# Reading a minibinder's interface with a B30.2/SPRY protein

A loop tyrosine stands out at this site, offering both an aromatic face and hydrogen-bonding groups. It belongs to the target, a B30.2/SPRY domain-containing protein from Otophysi, possibly represented here by a single domain. The binder is a 70-residue minibinder.

Target sequence: MINLSITTPIQGMWRLYKESISSLISHLSEENRKVTHVRENQLYPDHPDRFNVCRQVLCRESVCGRCYWEIEWSGYVCISVSYTSISRKGRDVECEFGRNDQSWSLFCSSSGYSFRHNNKHTILSVKPISSSRRIGVFVDHSAGTLSFYSVSDTMSLIHTVQTAFTQPLYPGFAVYYGSSVKLC

Starting binder: ENPDDPDASGDYLKAKAELREYLEDDIAETKNPKFKAKYEAILEKAKKARSEIRVLLDMDEYLKVARADQ

A model of the two together, with the target as the first chain:
């Protein structure tokens, strides 16, 4: 029998990194566990780690080993993992989750999911469940596994990726008009 | 809010460019003329989008068509 262990972040330890959040219509609340779209740009101080044009935020804590966490989402969002080496400034593909070799991103809407890595997108066949807005994310860093699940009273695999991970991964998020993400 | 009212901020431009890229890729790649025509119709609407709400509605339409093309 093979013993498998999965590290789940202790509730309350995962925080959005407020120095990384874009000031563009993104607001942190609930002790930096929730990001929402708001109507007005925020007045966050400039910071070298801040995304200045890409409306994105990273978590403060990395995920290493075998880790599973859940995200509650609403509207139109990206649920991603990224190396911290991702570019923070400018408008080019080097900053956007899933558009570079530093990041992997799941776009979520009520109409469907798409996965993006290295600027290549994949349309996913799983239909979103209208009564559930919860995504589970699994990483096995040493095995190079990243998986996304739709979570309700059951779990359904949305997509899985096999690749080599060469740096610690950090959860990251983007929110669009009328949208929100919360770390569970 | 009315999806056809323009956004003054230009915040929608990144999402608009992304959607156009997806549509152009699928127009080039699909082997089915029925789906190609659907992507082309969405692309013509998407080129005219001036708000994030409109871009997201066009993205929804695209996702439905692309999933059916799987």
């Amino acid at each position: 029998m093979i013993n498998l262990s999965i590290t789940t972040p202790i509730q309350g330890m995962w925080r959005l990194y407020k120095e990384s959040i874009s000031s563009l219509i993104s607001h942190l609340s609930e002790e930096n566990r929730k990001v929402t779209h708001v109507r007005e740009n925020q007045l966050y101080p400039d910071h070298p780690d801040r995304f200045n044009v890409c409306r994105q935020v990273l978590c403060r804590e990395s995920v290493c080993g075998r880790c599973y966490w859940e995200i509650e989402w609403s509207g139109y969002v990206c649920i991603s993992v990224s190396y911290t080496s991702i570019s923070r400034k400018g408008r080019d593909v080097e900053c956007e989750f899933g558009r570079n070799d530093q990041s992997w991103s799941l776009f979520c809407s009520s109409s469907g999911y798409s996965f993006r890595h290295n600027n290549k997108h994949t349309i996913l066949s799983v239909k979103p469940i209208s009564s559930s807005r919860r995504i589970g994310v699994f990483v096995d860093h040493s095995a190079g596994t990243l998986s996304f699940y739709s979570v309700s009273d059951t779990m359904s695999l949305i997509h899985t990726v096999q690749t080599a991970f060469t740096q610690p991964l950090y959860p990251g998020f983007a929110v669009y008009y009328g949208s929100s993400v919360k770390l569970c | 809010e009315n999806p056809d009212d323009p956004d003054a901020s230009g915040d929608y431009l990144k999402a608009k460019a992304e959607l156009r890229e997806y549509l152009e890729d699928d127009i080039a790649e699909t082997k089915n003329p029925k789906f190609k025509a659907k992507y082309e119709a969405i692309l013509e609407k998407a080129k005219k989008a001036r708000s994030e709400i409109r871009v997201l509605l066009d993205m929804d339409e695209y996702l439905k068509v692309a999933r059916a093309d799987q």

All structures and binding changes here come from computer prediction, not laboratory measurement. Each design mutates the parent, meaning the best binder so far. Mutated positions always belong to the binder.

## 1. D25Y+D60W

Binder D25, in helix 1, only grazes target H121. Binder D60, in helix 3, hydrogen-bonds to target Y76, S109 and S111. What happens when both become aromatic?

Prediction: Binding is predicted to diminish sharply, and no reliable complex emerges. Tryptophan probably cannot reproduce the compact polar network of D60, though either mutation could be responsible.

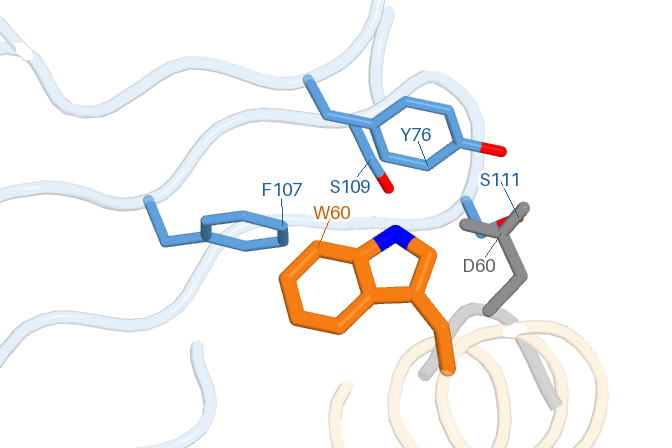
D60W overlaid on the parent's pose, with the old side chain gray, the new one orange, and target Y76, F107, S109 and S111 blue. Each close-up shows one of several predicted models, with close polar atoms joined by dashes; the discussion ignores those that don't recur across predictions.

## 2. E52F

In helix 3, E52 forms a salt bridge with target R55, rests against target Y176 and Y177, and hydrogen-bonds to the latter's backbone. How does phenylalanine fare here?

Prediction: A large predicted loss follows, leaving the binder's placement uncertain. A ring might seem at home beside tyrosines, but it likely cannot compensate for the missing charge pair and hydrogen bond.

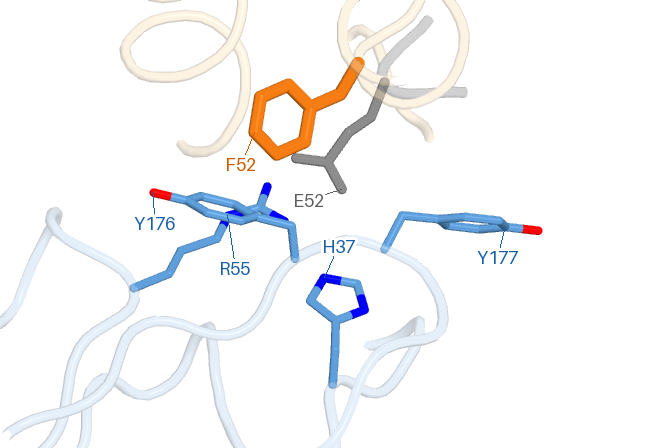
E52F with target H37, R55, Y176 and Y177.

## 3. E1D

E1, in the binder's opening loop, pairs with target R39 and lies against target Y177, hydrogen-bonding to it. What does a shorter acid do?

Prediction: It is predicted to diminish binding greatly, with no dependable pose. Aspartate keeps the charge but is one methylene shorter, so it may fall short of the partners E1 reaches in this parent.

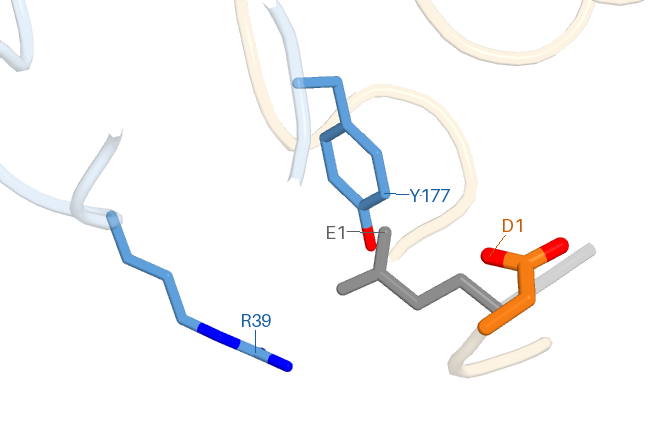
E1D overlaid on the parent's pose, beside target R39 and Y177.

## 4. P6E

P6 sits in the same loop and makes no lasting contact with the target. What follows from replacing it with glutamate?

Prediction: This is a predicted gain, and P6E joins the parent. E6 has no stable target partner either, so direct contacts do not explain it. Removing proline's backbone constraint may let the loop settle differently.

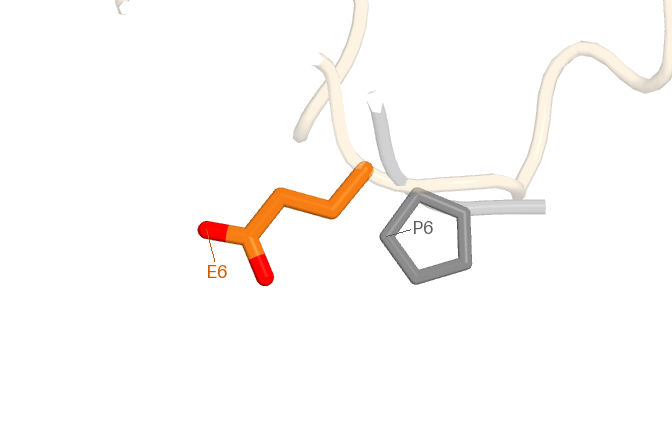
P6E, with no target residue near enough to show.

## 5. E1D+K64R

In the new parent, E1 only brushes target Y177, while K64 in helix 3 leans on target S111. How do these charge-preserving mutations fare together?

Prediction: Predicted binding is essentially unchanged, and neither is kept. Binder D1 still brushes Y177, and binder R64 hydrogen-bonds to S111. E1D may be tolerated now because E1 does less in this parent than in the starting binder, although compensation by K64R is also possible.

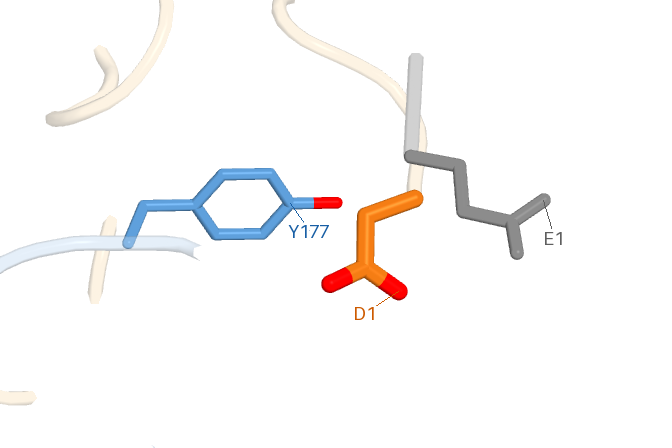
E1D beside target Y177.

## 6. L56K

L56, in helix 3, nestles against target Y76, F107 and Y176. What is the effect of lysine?

Prediction: The predicted loss is large, and the binder finds no convincing position. These aromatic rings suit a nonpolar partner, and burying a charge among them probably costs hydration with little in return.

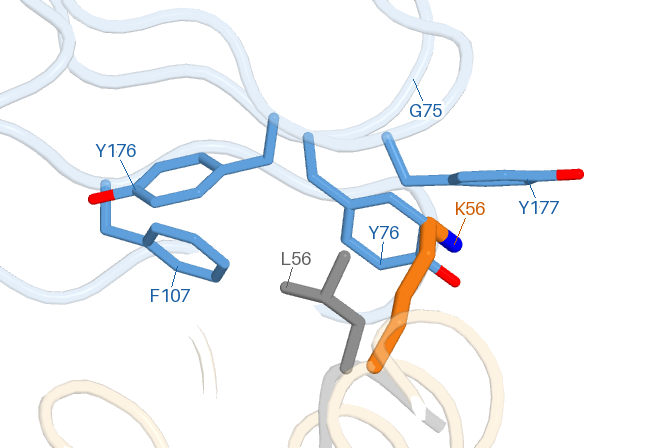
L56K overlaid on the parent's pose, among target G75, Y76, F107, Y176 and Y177.

## 7. D11F+E52R

D11 in helix 1 and E52 both form salt bridges with target R55, and E52 also contacts target Y176 and the Y177 backbone. What if one turns aromatic and the other positive?

Prediction: The pair is predicted to diminish binding severely, with no trustworthy arrangement. Target R55 would lose its acidic partners and face another arginine, a plausible cause, but the mutations' shares cannot be separated.

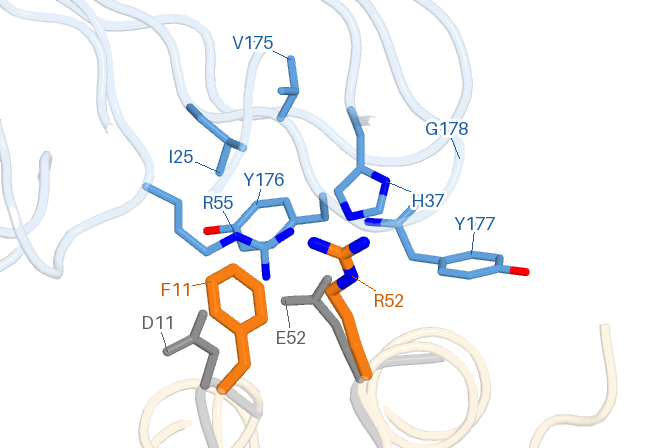
D11F+E52R overlaid on the parent's pose, with target I25, H37, R55, Y176 and Y177.

## 8. Y22N+L63F

Y22 in helix 1 rests on target H121, and L63 in helix 3 fits against target F107, S111 and G112. What comes of removing one ring and adding another?

Prediction: A steep predicted loss results, and the interface is unresolved. Asparagine may cover the histidine poorly, or phenylalanine may crowd a close approach to the target's backbone, or both.

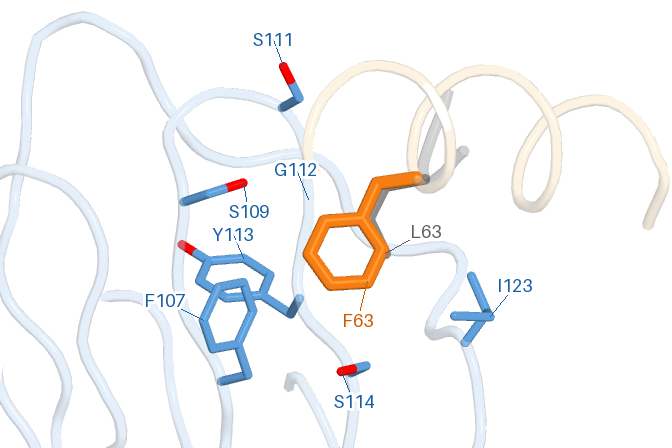
L63F with target F107, S109, S111, G112 and I123 among its neighbours.

## 9. A66I

A66, late in helix 3, touches target I123. How does a larger hydrophobic side chain compare?

Prediction: Isoleucine is predicted to diminish binding heavily, and no pose is well supported. The helix may sit too close to the target here for a bulky, β-branched residue, which also favors helices less than alanine does.

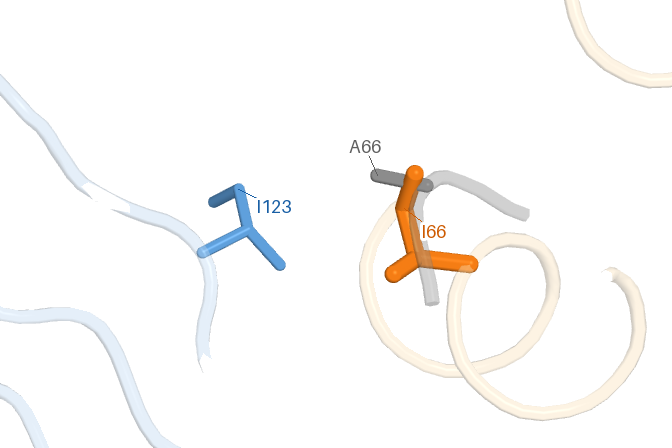
A66I beside target I123.

## 10. L63R

L63 covers target F107, S111 and G112. What does long, flexible arginine do in its place?

Prediction: It brings a large predicted loss, without a credible bound structure. This surface probably prefers a moderately sized nonpolar group, a reading also consistent with design 8.

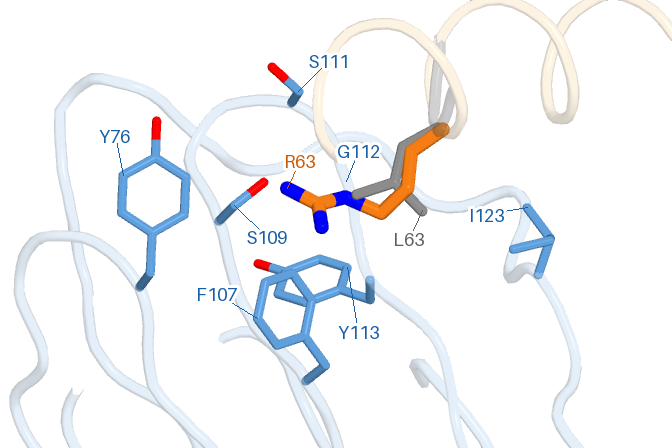
L63R overlaid on the parent's pose, near target Y76, F107, S111, G112 and I123.

## 11. E52D+Y62L

E52 engages target R55, Y176 and the Y177 backbone. Y62, in helix 3, hydrogen-bonds to target H121 and lies against target I123. What happens when both shrink?

Prediction: Predicted binding falls far below the parent's, and the docking is uncertain. Aspartate may lack the necessary reach, while leucine cannot make tyrosine's hydrogen bond. Either could account for the loss.

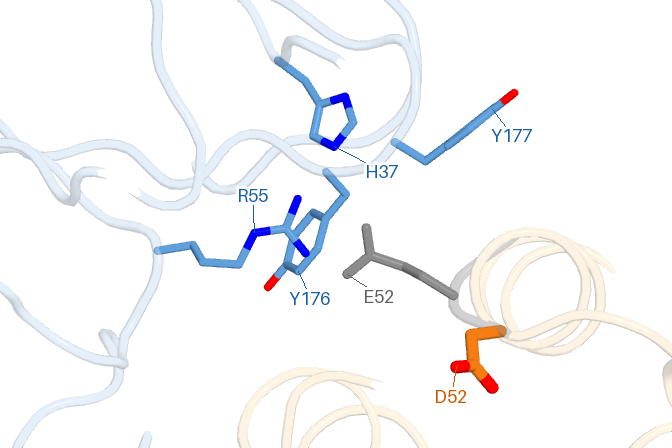
E52D overlaid on the parent's pose, with target H37, R55, Y176 and Y177.

## 12. Y62T

Y62 spans target H121 and I123. How does threonine, which also carries a hydroxyl, perform?

Prediction: The result is a major predicted loss, with no settled pose. Threonine holds its hydroxyl close to the backbone, so, like leucine, it probably lacks tyrosine's combination of reach, flat surface and polar tip.

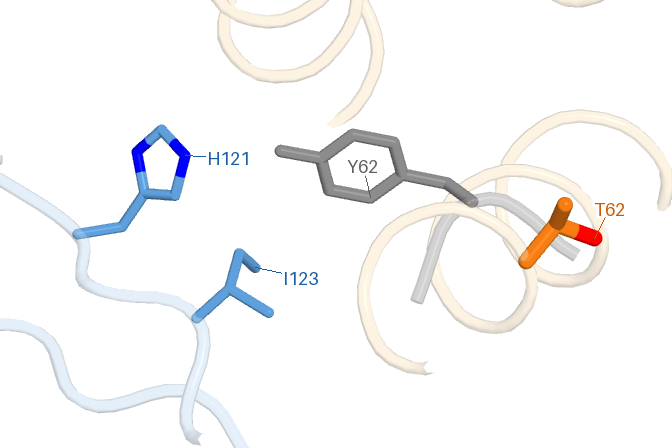
Y62T overlaid on the parent's pose, beside target H121 and I123.

## 13. Q70M

Q70, in the loop ending the binder, hydrogen-bonds to the backbone of target I123. What does methionine change?

Prediction: Q70M is predicted to boost binding and is carried forward with P6E. M70 lies along target I123, L124 and S125. This broader packing may be worth more than a terminal hydrogen bond that competes with water.

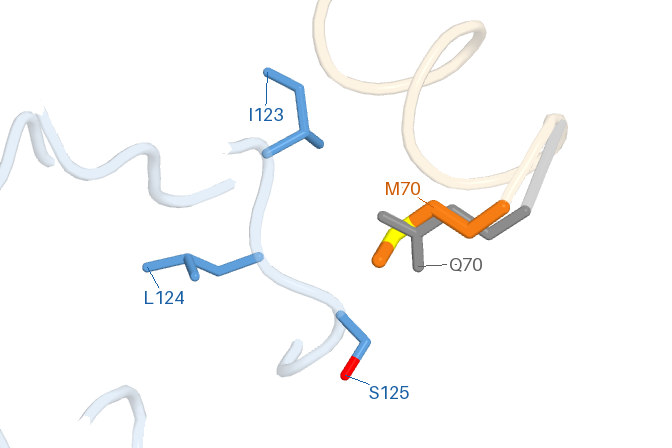
Q70M with target I123, L124 and S125.

## 14. E18S

E18, in helix 1, forms a salt bridge with target R116 but also sits near the negative charge of target E96. What does a small neutral residue do?

Prediction: Predicted binding holds about level, so the parent stays. Binder S18 hydrogen-bonds to R116. Relief from repulsion may offset the lost salt bridge.

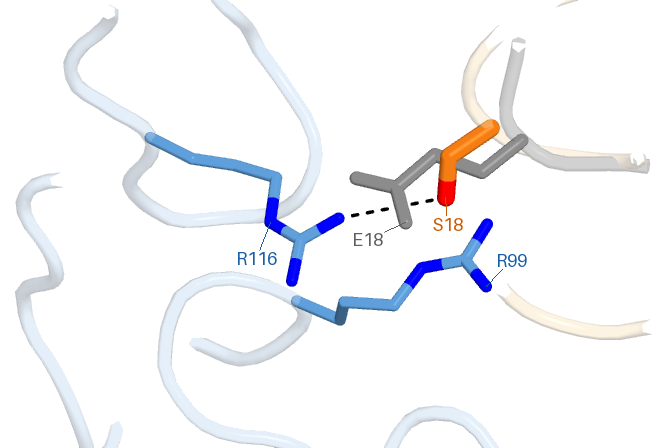
E18S with target R99 and R116.

## 15. E24K

E24, in helix 1, has no consistent partner on the target. What follows from reversing its charge?

Prediction: The reversal is predicted to diminish binding drastically, and the complex is poorly defined. Interface contacts offer no explanation, though an effect on the binder's own fold is possible.

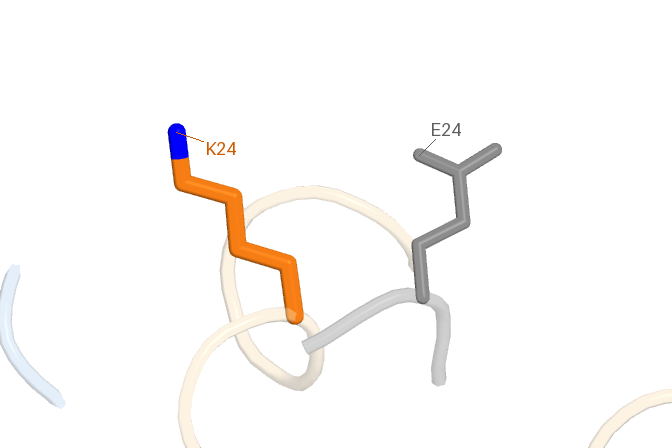
E24K overlaid on the parent's pose, with no target residue close enough to draw.

## 16. E18W

E18 lies between attraction to target R116 and repulsion from target E96. How does bulky tryptophan fare?

Prediction: There is little predicted change, and the parent keeps E18. Binder W18 rests against target F107 and R116. Glutamate, serine and tryptophan each engage that arginine, suggesting a roomy position where different interactions have similar value.

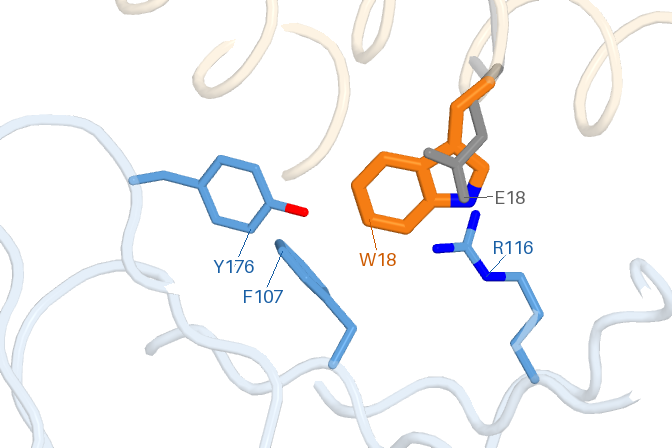
E18W with target F107, R116 and Y176.

## 17. D60F

D60 hydrogen-bonds to target Y76, S109 and S111. What does phenylalanine do here as the only mutation?

Prediction: A large predicted loss appears, with no reliable placement. The ring cannot replace those hydrogen bonds and probably crowds the site. This suggests that D60W alone could have caused the loss in design 1.

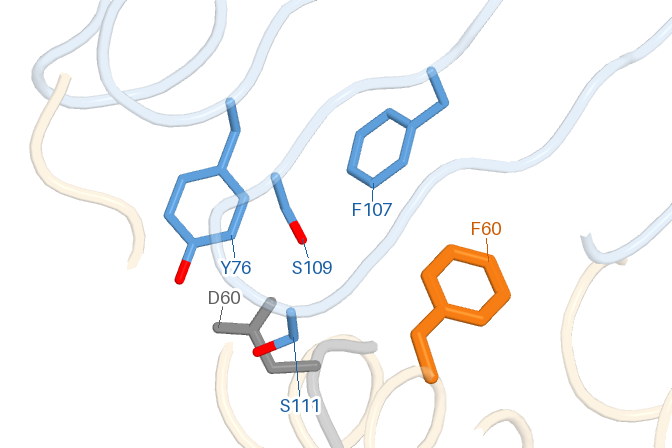
D60F overlaid on the parent's pose, among target Y76, F107, S109 and S111.

## 18. I53K+D58L

In helix 3, I53 leans on target Y177, while D58 makes no sustained target contact. What happens when the first gains a charge and the second loses one?

Prediction: Together they give a predicted gain, and both are kept. Binder K53 still leans on Y177, and binder L58 has no regular partner, so the contacts reveal no clear cause. Lysine may suit the aromatic face, or leucine may stabilize the helix, but neither can be credited alone.

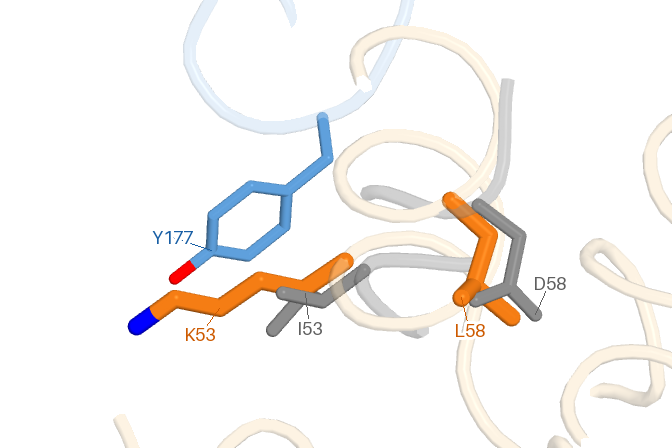
I53K+D58L with target Y177.

## What this target wants from a binder

The best design is design 18, carrying P6E+I53K+D58L+Q70M. It shows a large predicted gain over the start and a confidently modelled interface.

Final binder: ENPDDEDASGDYLKAKAELREYLEDDIAETKNPKFKAKYEAILEKAKKARSEKRVLLLMDEYLKVARADM

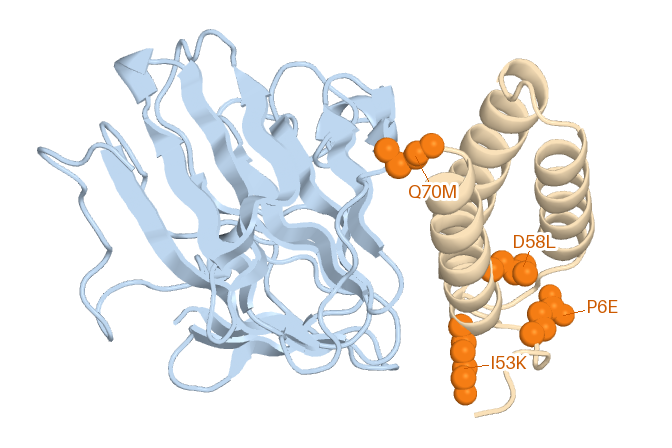
The whole final complex, with the target pale blue, the binder pale orange and the side chains of P6E+I53K+D58L+Q70M as orange spheres.

The predictions favor an interface carried by binder helix 3. It needs glutamate at 52 for target R55 and the Y177 backbone, and compact, polar aspartate at 60 for target Y76, S109 and S111. Leucines at 56 and 63 suit the surface around target Y76, F107 and Y176. Tyrosine at 62 reaches target H121, while small alanine at 66 fits against target I123.

At the edges, the predictions favor methionine at binder position 70, glutamate at 6, and lysine at 53 together with leucine at 58. Position 18 accepts very different side chains. Glutamate is the safer choice at 1, where tolerance depends on context, and at 24, despite its lack of steady contacts.

They disfavor aromatic rings replacing the acids at binder positions 52 and 60, positive charges at 56 and 63, a shorter side chain at 62, and added bulk at 66.